# Mutating an antibody Fv against a DUF695 domain-containing protein

The target was a DUF695 domain-containing protein from unclassified Pelagibacteraceae.

Target sequence: MNFVGTTTYEGTKKDADELYSMFKDDLAKCTSSFEWAHIREGKMIFIANVTDEEKFYALFEDQRSKDWNAKFNAKDEAWKLEKIM

Starting Fv (chains numbered sequentially; H: heavy, L: light, target residues unprefixed): VH: DVQLQESGPSLVKPSQTLSLTCSVTGDVISIDYLSWIRKFPGNRLEYMGYVTDDGSTFYNPSLKSRISITRDTSKNQYYLDLNSVTTEDTATYYCANLNNGYWGQGTLVTVSA VL: DIVLTQSPATLSVTPGNSVSLSCRASQSLFILLHWYQQKSHESPRLLIKYFKFRASGIPSRFRGRGRGTRFRLSINSVETEDFGMYFCQQSQNVHVTFGGGTKLEIK

This is the structural model for those sequences.
């Protein structure tokens, strides 16, 4: 895994499930592994092995992402991971 | 490949509506949204807004109710209307697809009495 | 609005030398910073997307680096065709903004 991120948003877990459904196929084209979970209502986390970084970054500019983020006042954070074991 | 070309009047009088057309040729399916950008004298670029393939829009708040961006899918054309223009709207106007880096050649519009 | 401040406003260089152009954002952009070149009477040309990825057909002498609020465009061994305006552009939100530009001119 080489990326982790969180999203805080003003919505429900169902709204987050819908976001994943919108991008599931796109994520499969640029990651070899993508796992995500609800932390709570209004916060979710992902961890991924990104294989195409440019395509992965492009998903943050996808119109569906921008629309979802605007609707739910979403805040994204992401970090690169360095494996230590 | 995609080609973008702006067209419309080069001179508009104050208080009138500036109307421009962006024509898209080539691989038009690759255009998921179309933006309008203008460059003022002095090389300052200003993002005006976009329209998507499903009709959703965003407009720069500084242009508020003066701007309208629309499309005609049957003609592969996109339109910019800017109402109540002043000499401050004198600029070179571009249509662009920023995701792919495609820009039209630009059209200079002068607003002058 | 996210303000992008480019420096210097003008940069004079002898062909063959290397330069670095600065773009600073008023808030963190993560990776959503892009670079354009615009020559006189031409449309903007996308050079770098997502702070570091060269667009198709862009020579390897152009390199982008940075993240967060501080970004740089480097041009190794400037060629005569490189003179013109350079703009940074952010896409963190739907309200895209551009920097004021850096003019690269012959010394």

All structures and effects described here were computed, and remain predictions unverified by experiment.

## H:Y50W + L:F51L

In the starting design, the initial template, H:Y50 hydrogen-bonded to Q63 and L:F51 grazed Y57. When H:Y50W + L:F51L was tried, predicted binding held steady, and the template was retained. The tryptophan lay against A70 instead, and the leucine made no lasting contact. H:D32 reached Q63 and H:N99 bonded to the E61 backbone, but L:Y50 lost its hydrogen bond to E61, so gains and losses may have cancelled.

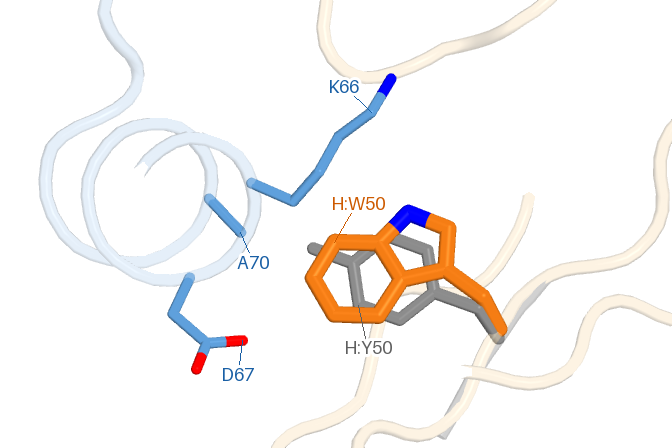
H:Y50W near K66, D67 and A70, with the old side chain gray, the new one orange and target residues blue. Throughout, dashed lines are the polar contacts of just the one model drawn; some don't hold up in repeat predictions, and the text doesn't count them.

## L:K49N + L:V94D

The framework residue L:K49 formed a salt bridge with E54, while L:V94 rested against K66. The computed outcome of L:K49N + L:V94D was a loss of binding, and the pair was dropped. The mutant could not be placed reliably on the target. Removing the positive charge facing E54 was a plausible cause, although neither mutation was tested alone.

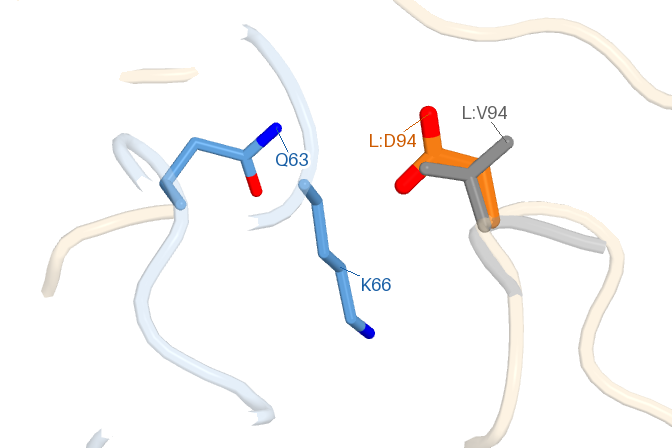
L:V94D overlaid on the template's pose, beside Q63 and K66.

## H:Y50S + L:L32R + L:K49R + L:S91T

These mutations replaced the Q63 partner H:Y50, the E54 partner L:K49, and two neighbours of E61: L:L32, which brushed it, and L:S91, which hydrogen-bonded to it. The mutant's predicted grip was looser than before, and it was discarded. Its pose was uncertain. Serine was probably too short to reach Q63, and the larger side chains may have crowded E61.

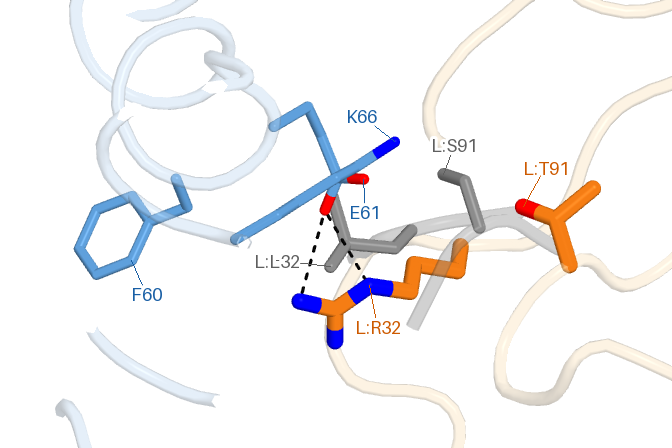
L:L32R and L:S91T with F60, E61 and K66.

## L:Y50F + L:V94P

L:Y50, in CDR-L2, lay across the helical residues E54, Y57, A58 and E61 and hydrogen-bonded to the last; L:V94 contacted K66. Under L:Y50F + L:V94P, the modelled interface became weaker, so the template stood. No dependable complex emerged. Phenylalanine lacks the hydroxyl suited to E61, but proline could also have distorted CDR-L3.

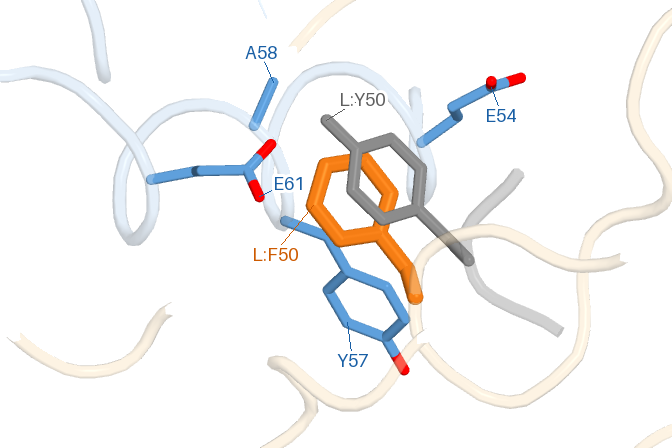
L:Y50F with E54, Y57, A58 and E61.

## L:I31W + L:Y50H + L:K52Y + L:F53W

L:I31 and L:Y50 both contacted Y57, and L:F53 covered E53, E54 and Y57. L:K52 formed a salt bridge with E53, though close to the like-charged K80. The predictions suggested that these four mutations rendered the binder less potent, and none was kept. The binding geometry was unresolved; losing a salt bridge while adding bulk around Y57 may have spoiled the fit.

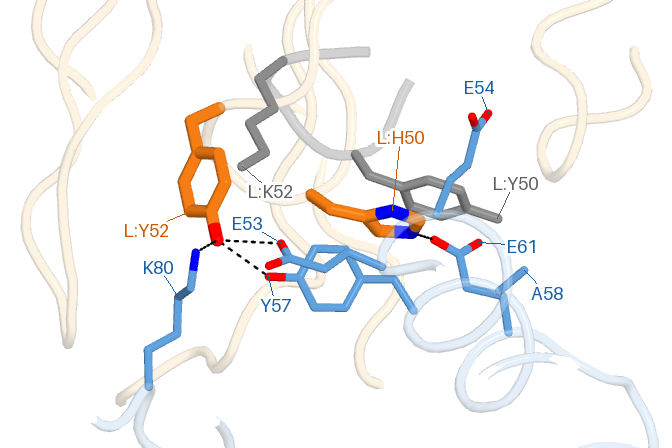
L:Y50H and L:K52Y with E53, E54, Y57, A58, E61 and K80.

## L:H34Y + L:Y50W

L:H34 lay at the edge of E61, the hydrogen-bond partner of L:Y50. When L:H34Y + L:Y50W was introduced, predicted binding was weakened, and the template remained. The mutant had no trustworthy pose, perhaps because the space around E61 could not accommodate two enlarged aromatic side chains.

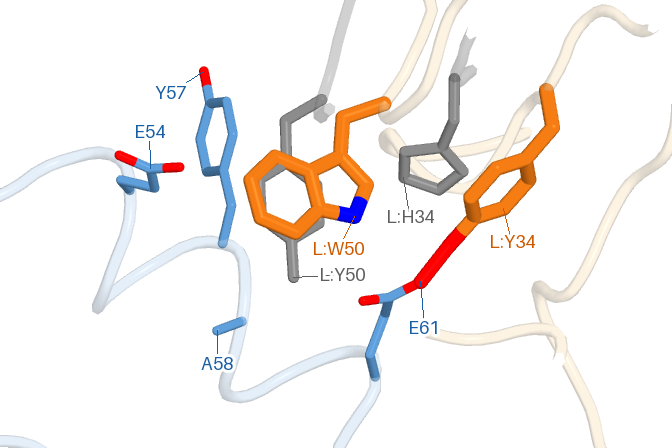
L:Y50W and L:H34Y with E54, Y57, A58 and E61.

## L:I31L + L:Y50R + L:F53S + L:N93T

L:I31, L:Y50 and L:F53 all leaned on Y57, whereas L:N93 only skimmed K66. With all four mutated, modelled binding dropped, and the set was rejected. Its placement was again unclear. Arginine might seem apt near E54 and E61, but charge presumably could not make up for removing two rings from the helix surface.

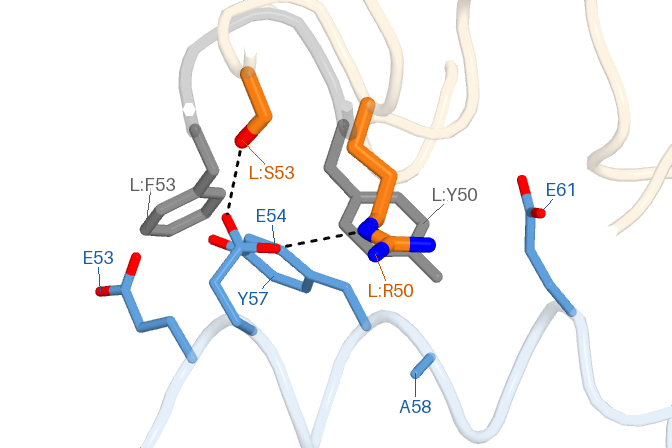
L:Y50R and L:F53S with E53, E54, Y57, A58 and E61.

## L:I31F

L:I31, in CDR-L1, contacted Y57. The predicted outcome of L:I31F was a gain in binding, and this mutant became the template. The phenylalanine spanned Y57 and F60, and L:F30 came to rest on E77, although the L:Y50 hydrogen bond to E61 lapsed. Because the mutation was made alone, the gain could be assigned to it, probably through the ring's fit against the target's aromatic pair.

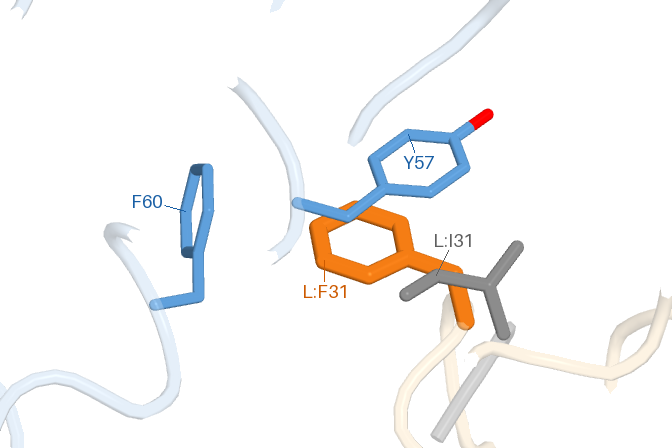
L:I31F with Y57 and F60.

## H:Y33Q + L:S91G + L:Q92K

H:Y33 lightly touched E61, Q63 and K66, L:S91 hydrogen-bonded to E61, and L:Q92 had no stable partner. The triple mutant's computed grip was tighter than before, and it was carried forward. The new side chains made only glancing contacts. However, L:H34 settled against E61 and L:F30 and L:L32 against Y57, while the L:F30 contact with E77 and the L:F31 contact with F60 disappeared. Smaller residues at H:33 and L:91 may have let the interface reseat.

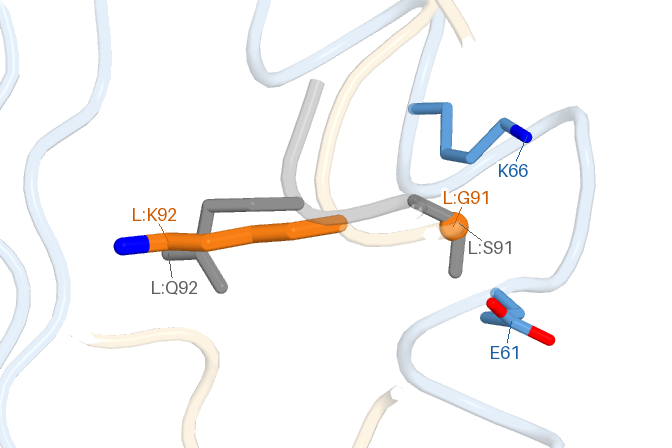
L:S91G and L:Q92K with E61 and K66.

## L:Y50R + L:G91N

L:Y50 still covered its helical patch and was again hydrogen-bonded to E61; L:G91 sat loosely by E61 and K66. Under L:Y50R + L:G91N, the predicted interface became much weaker, and both mutations were abandoned. No credible pose was obtained. Loss of the tyrosine and renewed bulk at L:91 were both plausible causes.

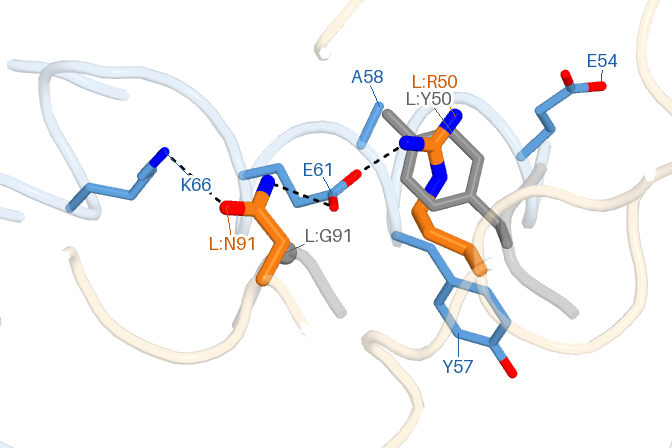
L:Y50R and L:G91N with E54, Y57, A58, E61 and K66.

## H:N99K + L:N93Q

H:N99, in CDR-H3, grazed E61, and L:N93 grazed K66. H:N99K + L:N93Q appeared, in the model, to make the binder more potent, and the mutant became the template. L:Q93 made a backbone hydrogen bond to K66, while the lysine found no persistent partner. L:F31 regained F60 as L:F30 and L:L32 left Y57. A backbone bond pointed to loop positioning more than side-chain chemistry, though the two mutations were not separated.

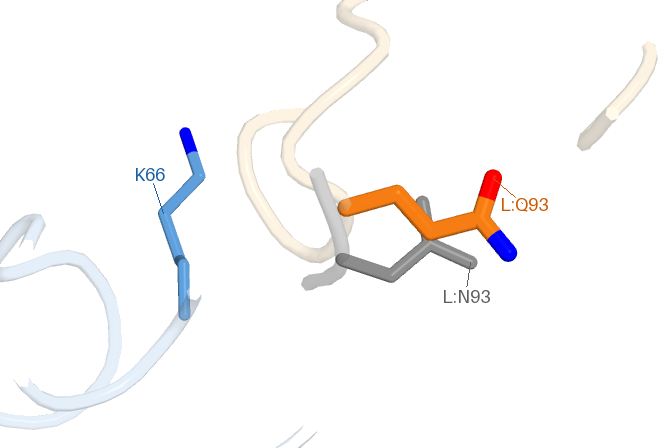
L:N93Q with K66.

## L:F30L + L:V94D

L:F30 now lacked a consistent contact, and L:V94 still rested on K66. When L:F30L + L:V94D was introduced, predicted binding improved, and both were kept. The leucine lay against F60 and the strand residue E77. The aspartate hydrogen-bonded to Q63, despite the nearby negative charge of D67, while the backbone bonds from L:G91 and L:Q93 to K66 were lost. The earlier setback with L:V94D therefore probably reflected L:K49N or the different template.

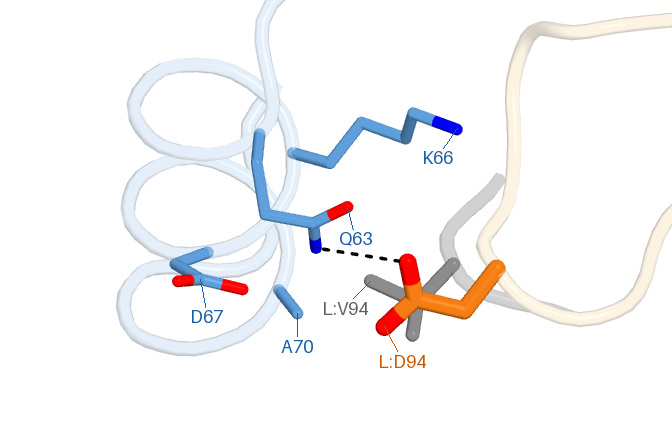
L:V94D with Q63, K66, D67 and A70.

## H:V28S + H:T52D

Neither H:V28 nor H:T52 engaged the target consistently. When H:V28S + H:T52D was tried, computed binding stayed about level, and the template was unchanged. The serine remained unengaged and the aspartate merely brushed Q63, so both were probably too peripheral to matter.

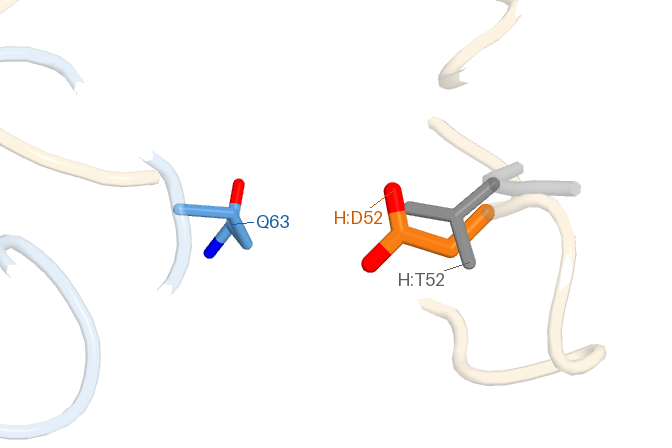
H:T52D with Q63.

## H:S30R + H:D53K + H:S56K + L:H95P

None of these four positions had a regular target partner. The modelled outcome was a gain in binding, and the mutant became the template. H:K56 formed a salt bridge with D67, and L:D94 gained one with K66; the other new residues made no sustained contact. Charge pairing likely helped, with H:K56 perhaps easing repulsion between L:D94 and D67, but no mutation was isolated.

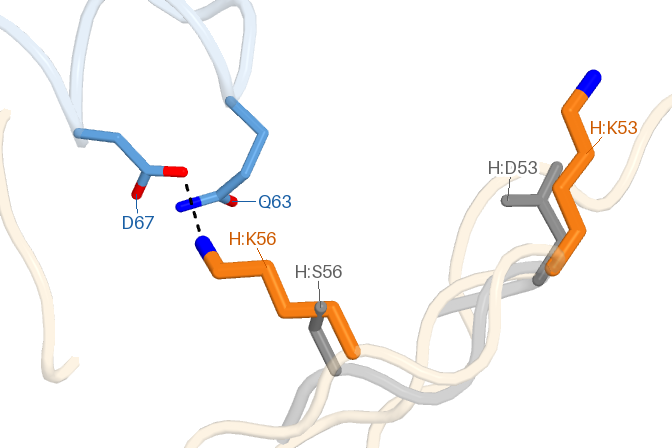
H:S56K and H:D53K with Q63 and D67.

## L:F31L + L:Y50F

L:F31 spanned Y57 and F60, and L:Y50 retained its helical contacts and hydrogen bond to E61. The double mutant's predicted grip was far looser than before, and it was set aside. L:F50 covered the same residues without the hydrogen bond, and L:L31 reached only Y57. L:L30 also left F60, touching D76 instead. Losing both the hydroxyl and the cover over F60 probably explained the decline.

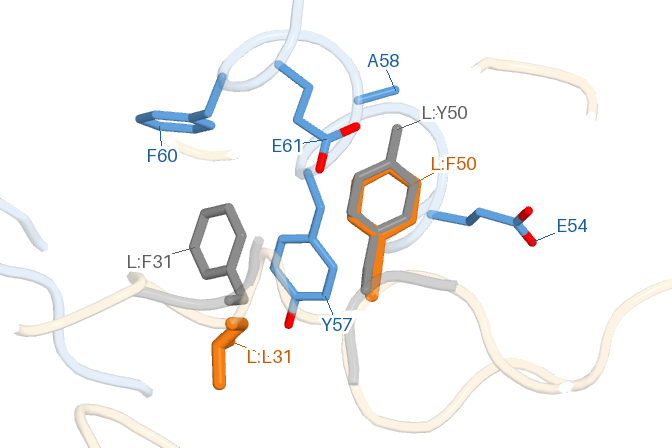
L:Y50F and L:F31L with E54, Y57, A58, F60 and E61.

## The final design

The best design was the template established by H:S30R + H:D53K + H:S56K + L:H95P. It was predicted to bind far better than the starting Fv, with a confidently modelled interface.

Final sequence: VH: DVQLQESGPSLVKPSQTLSLTCSVTGDVIRIDQLSWIRKFPGNRLEYMGYVTKDGKTFYNPSLKSRISITRDTSKNQYYLDLNSVTTEDTATYYCANLKNGYWGQGTLVTVSA VL: DIVLTQSPATLSVTPGNSVSLSCRASQSLLFLLHWYQQKSHESPRLLIKYFKFRASGIPSRFRGRGRGTRFRLSINSVETEDFGMYFCQQGKQDPVTFGGGTKLEIK

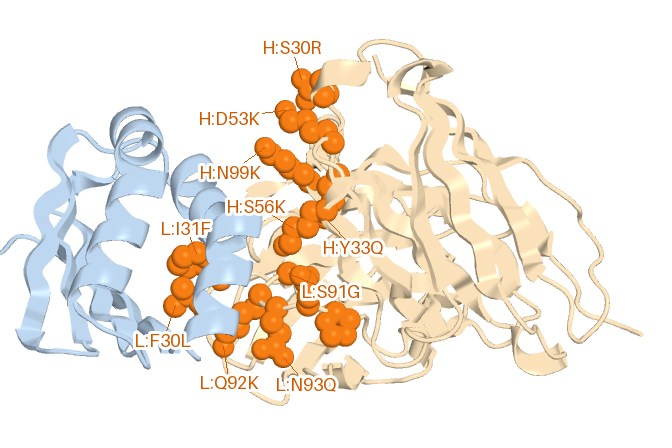
The final complex, with the target pale blue, the binder pale orange and side chains differing from the start as orange spheres.

## What the target wants from a binder

The predictions favored hydrophobic light-chain cover over Y57 and F60. Phenylalanine at L:31 was the only individually demonstrated gain, and it was flanked by leucines at L:30 and L:32, with L:F51 and L:F53 also against Y57. Tyrosine was preferred at L:50, where it supplied both a ring and a hydrogen bond to E61. Every mutant replacing it fared worse, although each carried other mutations.

Around this core, the predictions favored complementary charges: L:K49 with E54, L:K52 with E53, H:K56 with D67 and L:D94 with K66. Hydrogen bonds completed the interface, from L:H34 to E61 and from H:Q33, H:Y50 and L:D94 to Q63.

The changes to avoid, on this computed evidence, were removing the L:Y50 hydroxyl or the CDR-L2 rings, replacing the lysines facing E53 and E54, and adding bulk beside E61, where glycine at L:91 appeared to fit best.